The target is quinol monooxygenase YgiN from Microbacteriaceae.

Target sequence: MAHAAIVEFRLDPARLDEAESVFDEMLETTRAFEGCERLDWFVDRDDPACWTLYEEWSSWEAEQAYRDYRSSEGAVPALGALLAGPPRLVRLESVRR

Starting minibinder: SKEEEDRRKNARLLEVGQSAIRFIRKSLYDPSKIKFNITLAKQIIKNIEKIDEVSPEAQKVYEELKKLLEKLEELEKENQ

In silico complex, binder last:
Amino acid sequence: MAHAAIVEFRLDPARLDEAESVFDEMLETTRAFEGCERLDWFVDRDDPACWTLYEEWSSWEAEQAYRDYRSSEGAVPALGALLAGPPRLVRLESVRR
Amino acid sequence: SKEEEDRRKNARLLEVGQSAIRFIRKSLYDPSKIKFNITLAKQIIKNIEKIDEVSPEAQKVYEELKKLLEKLEELEKENQ
């Protein structure tokens, strides 16, 4: 069973090009992070300033290590300046098999 | 099994490595990207080196990243 997460971002709609550049760099390192098994980047079809990452991790420990990395040596300060609100992290568990 | 794990790791690192190669080549001579590109290349190289049985495709990615890393380190020295 995949350890899946969704991260929802609300971006400043006036700075989407900057946000794209920041995400391009950040997500290359996310994809390469140990334990990252899948990373898909989506834009809300009806709201170009709402972006969603779908992630799959080898374990919750790997997912947590990634979040810790982003809170420390892997921080991306430019991201905070581009957000219109706090991101929402949702860790998912399967309801049915 | 270990064989299935290596197969999954090889396929993942092939995908990730090919994306990284494209990113690095696009920005190879941008001085502001040199340190980022070095870190990215080193991370993937290290992860490939952990695989016991590296696929031929992942081996090609590994060799290309090693070449790119050498060039990036040369460029970093020139930018000091």

All structures and binding effects here are computed predictions, not measurements.

## Proline at 19

Binder S19, in the first helix, hydrogen-bonds to target E28. Is S19P positive, negative or null for predicted affinity?

Negative, most likely. The variant cannot be placed reliably on the target, perhaps because proline disrupts the helix. The starting design remains the template, the best design so far and the base for the next replacement.

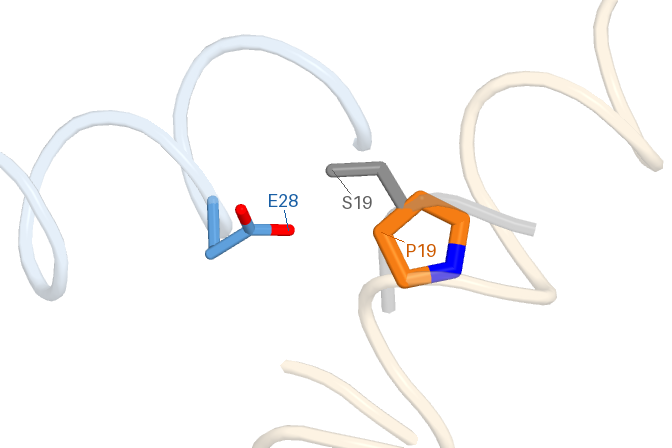
S19P beside target E28, with the old side chain gray, the new one orange and target residues blue. In every panel, a dashed line is a polar contact in that particular model; the text follows the consensus of the predictions, so the two can differ.

## Methionine at 43

Binder Q43, in the second helix, rests against target A32. Would Q43M make a stronger or a weaker candidate?

Far stronger, the prediction says, and M43 joins the template. Methionine reaches target T29 and F33 as well as A32, although binder F23 and K33 lose their packing against target D24 and E25, respectively. A flexible, nonpolar chain probably suits this patch better than a polar amide.

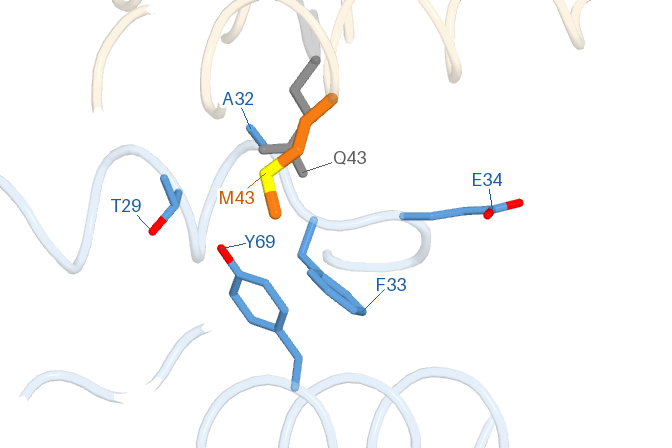
Q43M with target T29, A32, F33 and Y69.

## Glycine at 19

Return to binder S19 and its hydrogen bond to target E28. Should we prioritize S19G when choosing binders to make?

There is no particular reason to: predicted binding is about unchanged, so S19 stays. Glycine only grazes E28, while binder K33 regains its packing against target E25. The serine's bond seems dispensable, which suggests that proline's trouble lies in the backbone.

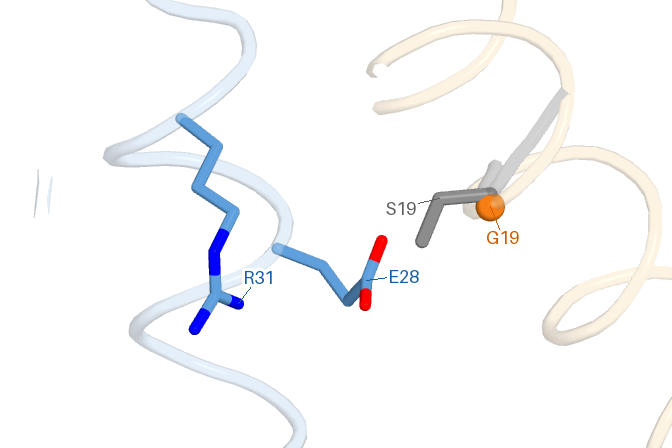
S19G with target E28 and R31.

## Glutamate at 12

Binder R12, in the first helix, hydrogen-bonds to the backbone of target R31 and C36 and lies against E37. In what direction, if any, would R12E move binding?

Sharply downward, as modelled. Glutamate still touches target E37, but the backbone bonds are gone and like charges now sit close together. Their repulsion is a likely cause.

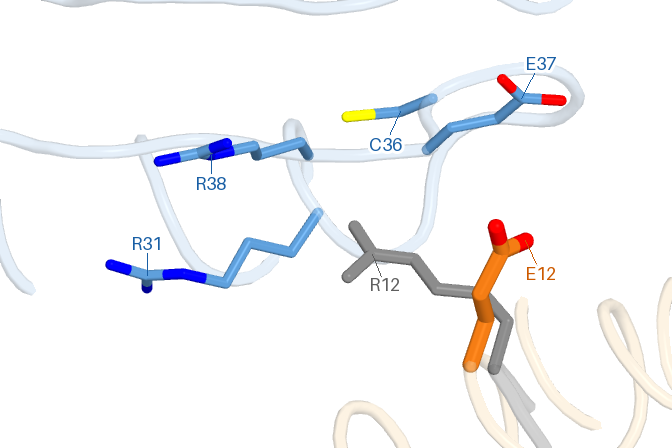
R12E with target R31, C36 and E37.

## Aspartate at 40

Binder L40, in the second helix, sits against target E28 and T29. Does L40D improve on the template?

No, predicted binding declines steeply, and no dependable bound arrangement emerges. Aspartate presumably gives up nonpolar packing while bringing a negative charge next to target E28.

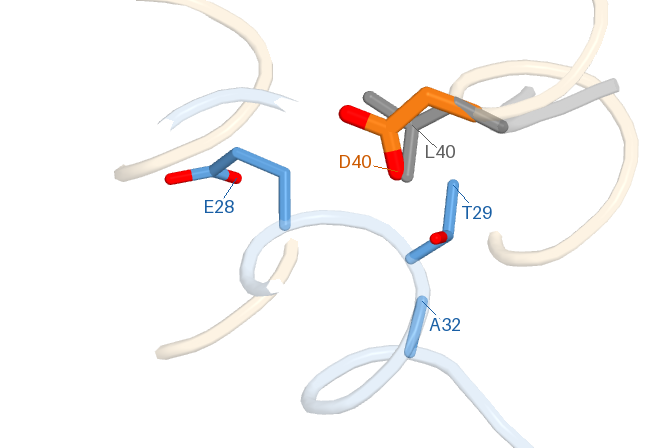
L40D with target E28, T29 and A32.

## Lysine at 16

Binder V16, in the first helix, nestles against target R31 and A32. How would you rate V16K for affinity: positive, negative or null?

Strongly negative, by prediction. Lysine touches target R31 and bonds to the backbone of R31 and C36, while binder R12 loses those same bonds. Binder K33 regains packing on target E25, but position 16 no longer covers target A32. Lysine seems to sacrifice a snug fit merely to take over a neighbor's job.

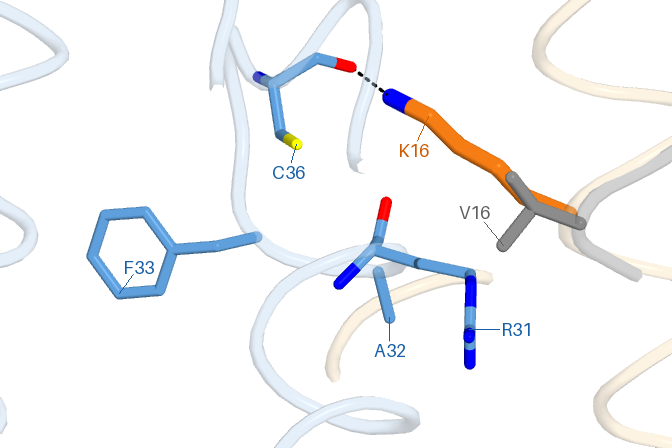
V16K with target R31, A32 and C36.

## Isoleucine at 12

In the template, R12 still bonds to the backbone of target R31 and C36 and touches E37. Is the R12I variant a stronger or a weaker candidate?

Neither; its computed binding seems equivalent, and R12 stays. Isoleucine keeps only the E37 contact. Since the backbone bonds can apparently be spared, charge looks the better explanation for the glutamate result.

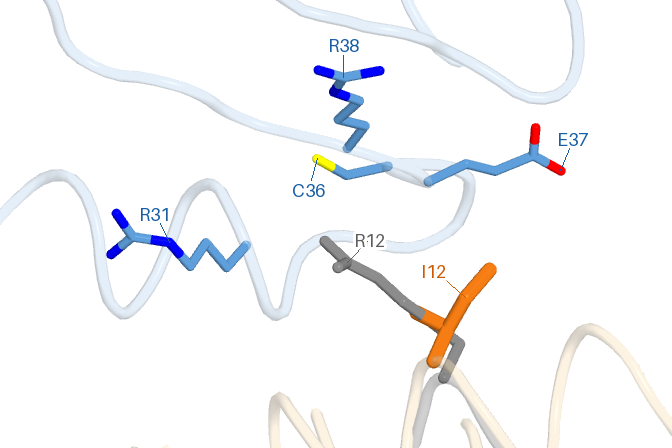
R12I with target R31, C36 and E37.

## Leucine at 20

Binder A20, in the first helix, just brushes target E28. Does A20L deserve priority?

No, expected binding falls a long way. Leucine makes only glancing contact with target E28 and A32. Meanwhile binder R12 loses its bond to target R31, and binder V16 its contact with A32. The added bulk may nudge the helix out of position.

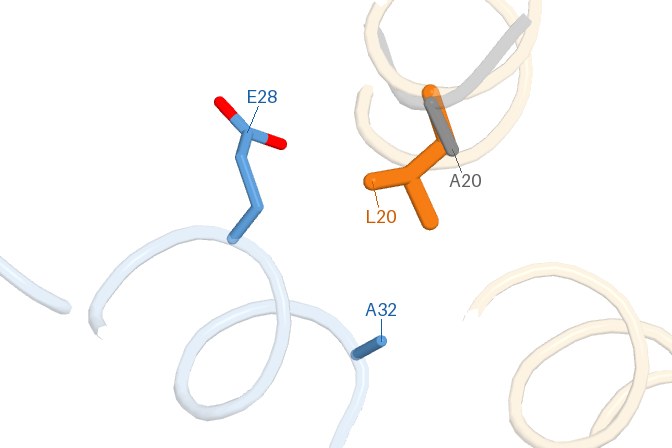
A20L with target E28 and A32.

## Arginine at 47

Binder N47, in the second helix, hydrogen-bonds to the backbone of target A32 and touches E34. Which way, if at all, does N47R move binding?

Upward in the prediction, so R47 enters the template. Arginine bonds to the backbone of target R31, A32, F33 and C36 and lies along F33 and E34, while binder R12 gives up its backbone bonds. Where a helix ends in a loop, as the target's does here, carbonyl oxygens are often exposed, and arginine's long reach and hydrogen-bond donors probably suit them.

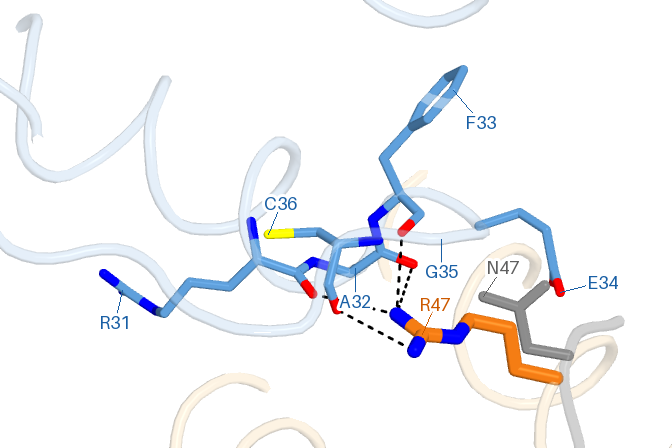
N47R with the target stretch from R31 to C36.

## Lysine at 12

Binder R12 now only leans on target E37. Does R12K bind better than the updated template?

No, modelled binding declines. Lysine keeps that contact and adds a bond to the E37 backbone, but binder R47 loses its bond to target C36. That trade may be unfavorable, even though the charge is preserved.

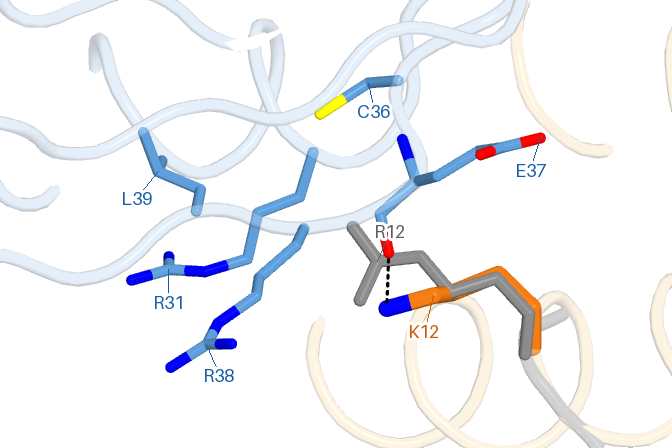
R12K with target C36, E37 and R38.

## Lysine at 23

Binder F23, in the first helix, lies across target E25 and E28. Would you call F23K positive, negative or null for affinity?

Strongly negative, the calculation suggests. Lysine forms a salt bridge with target D24 and still touches E28, but leaves E25. Glutamates have nonpolar stems, and covering them with a ring is probably worth more here than an exposed charge pair.

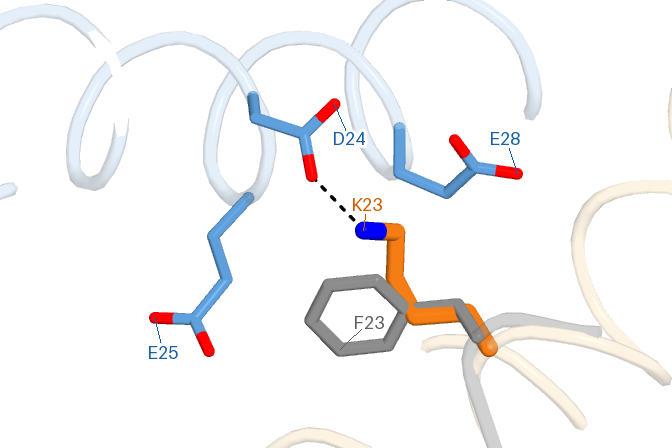
F23K with target D24, E25 and E28.

## Tyrosine at 12

Consider binder R12 again, resting on target E37. Would R12Y give a stronger or a weaker candidate?

Much stronger, as predicted, and the template takes Y12. Tyrosine presses against target C36 and E37 and hydrogen-bonds to the backbone of R31, with no bonds lost from binder R47. A broad ring tipped with a hydroxyl seems to provide both packing and a well-placed donor.

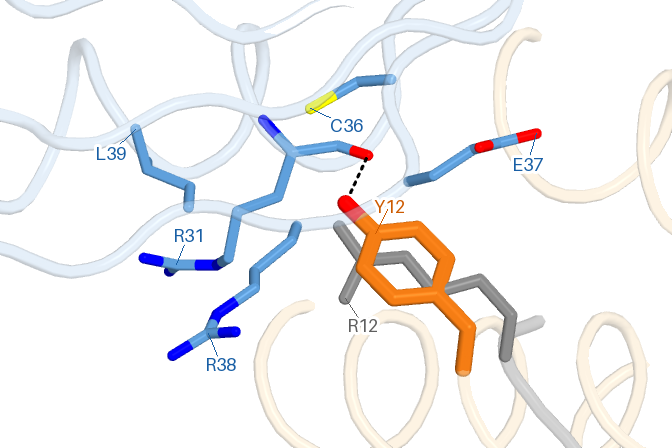
R12Y with target R31, C36 and E37.

## Lysine at 36

Binder F36, in the second helix, covers target E25 and T29. Should F36K move up our list of binders to make?

Not especially; predicted binding is about the same, and F36 stays. Lysine swaps the ring's contacts for a salt bridge to target E25, and binder L40 loses touch with target T29. Gain and loss may roughly cancel.

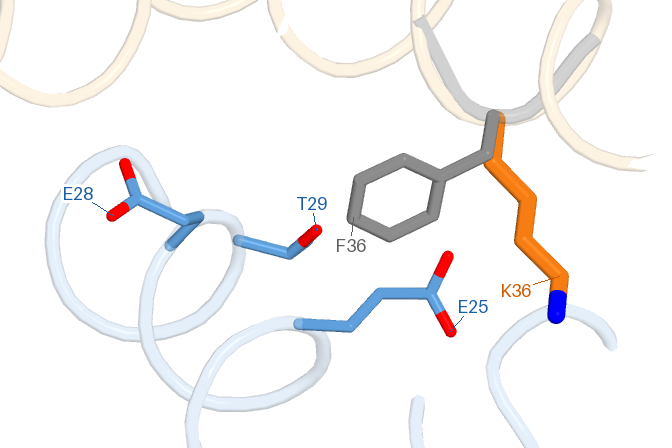
F36K with target E25, E28 and T29.

## Threonine at 12

Binder Y12 bonds to the backbone of target R31 and lies against C36 and E37. Where, if anywhere, would Y12T take binding?

Downward, by prediction, so Y12 stays. Threonine scarcely reaches C36 and E37, and the bond to R31 disappears. It also carries a hydroxyl, but evidently on too short a side chain.

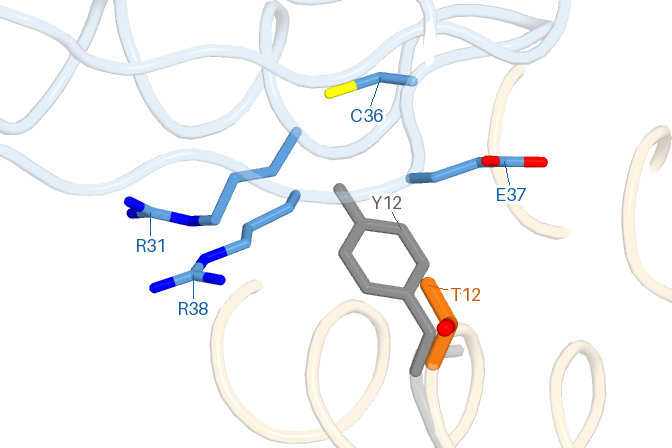
Y12T with target R31, C36 and E37.

## Tyrosine at 36

The template's F36 still rests on target E25 and T29. Does F36Y improve binding?

No, computed binding is on a par, and F36 is kept. Tyrosine preserves the packing and adds hydrogen bonds to the backbone of both residues and to the T29 side chain. These contacts do not explain the flat result, though the cost of shedding water may offset them.

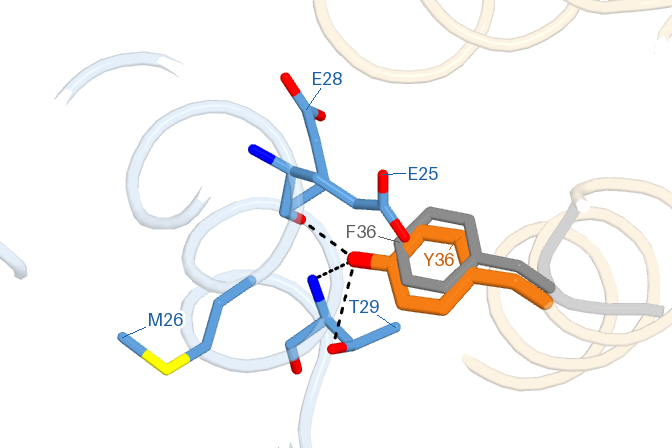
F36Y with target E25 and T29.

## Valine at 44

Binder I44, in the second helix, touches target A32. Is I44V positive, negative or null for predicted affinity?

Null, most likely, and the template keeps I44. The shorter valine only skims A32, so this contact probably contributes little.

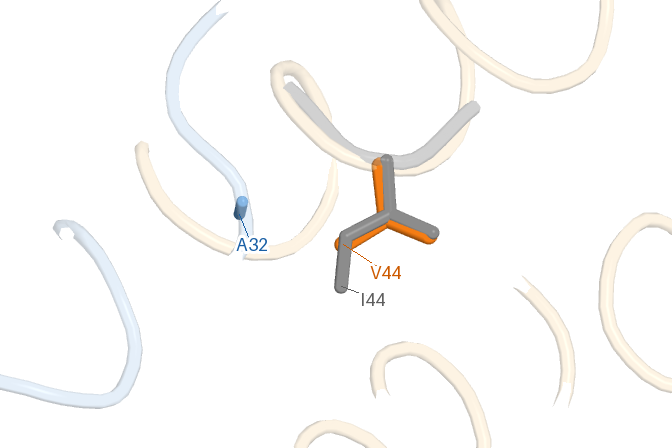
I44V with target A32.

## What the predictions favor

The best design overall carries Q43M/N47R/R12Y. It is predicted to bind far better than the start, with a confidently modelled interface.

Final sequence: SKEEEDRRKNAYLLEVGQSAIRFIRKSLYDPSKIKFNITLAKMIIKRIEKIDEVSPEAQKVYEELKKLLEKLEELEKENQ

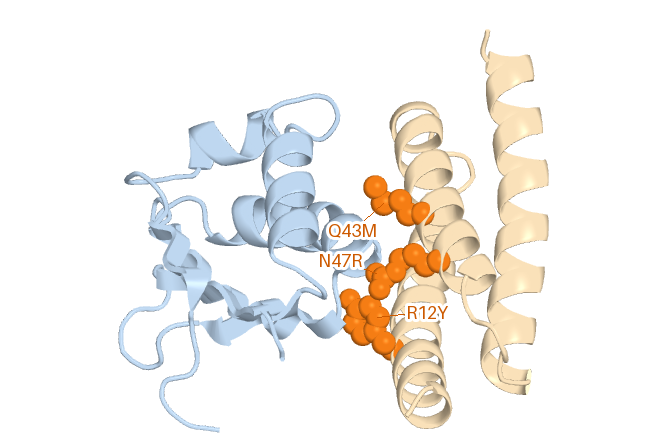
The final complex, with the target pale blue, the binder pale orange and side chains that differ from the start as orange spheres.

The predictions favor a binder that covers the target helix from E25 to A32 with nonpolar side chains: binder V16, F23 and L40, along with M43, which in the final complex also reaches target F33 and Y69. Where that helix gives way to a loop and strand, they favor long side chains that donate hydrogen bonds to the target backbone, namely arginine at binder position 47 and tyrosine at 12.

Binder positions 19, 36 and 44 are more forgiving, accepting glycine at 19, lysine or tyrosine at 36, and valine at 44. Binder K33 and K50 form modelled salt bridges with target E25 and E34, but no variant tests their worth.

On the binder, the predictions argue against acidic residues at 12 or 40, lysine or threonine at 12, proline at 19, and leucine's bulk at 20. Although the target site is acidic, they also disfavor trading the nonpolar packing at 16 or 23 for lysine's positive charge.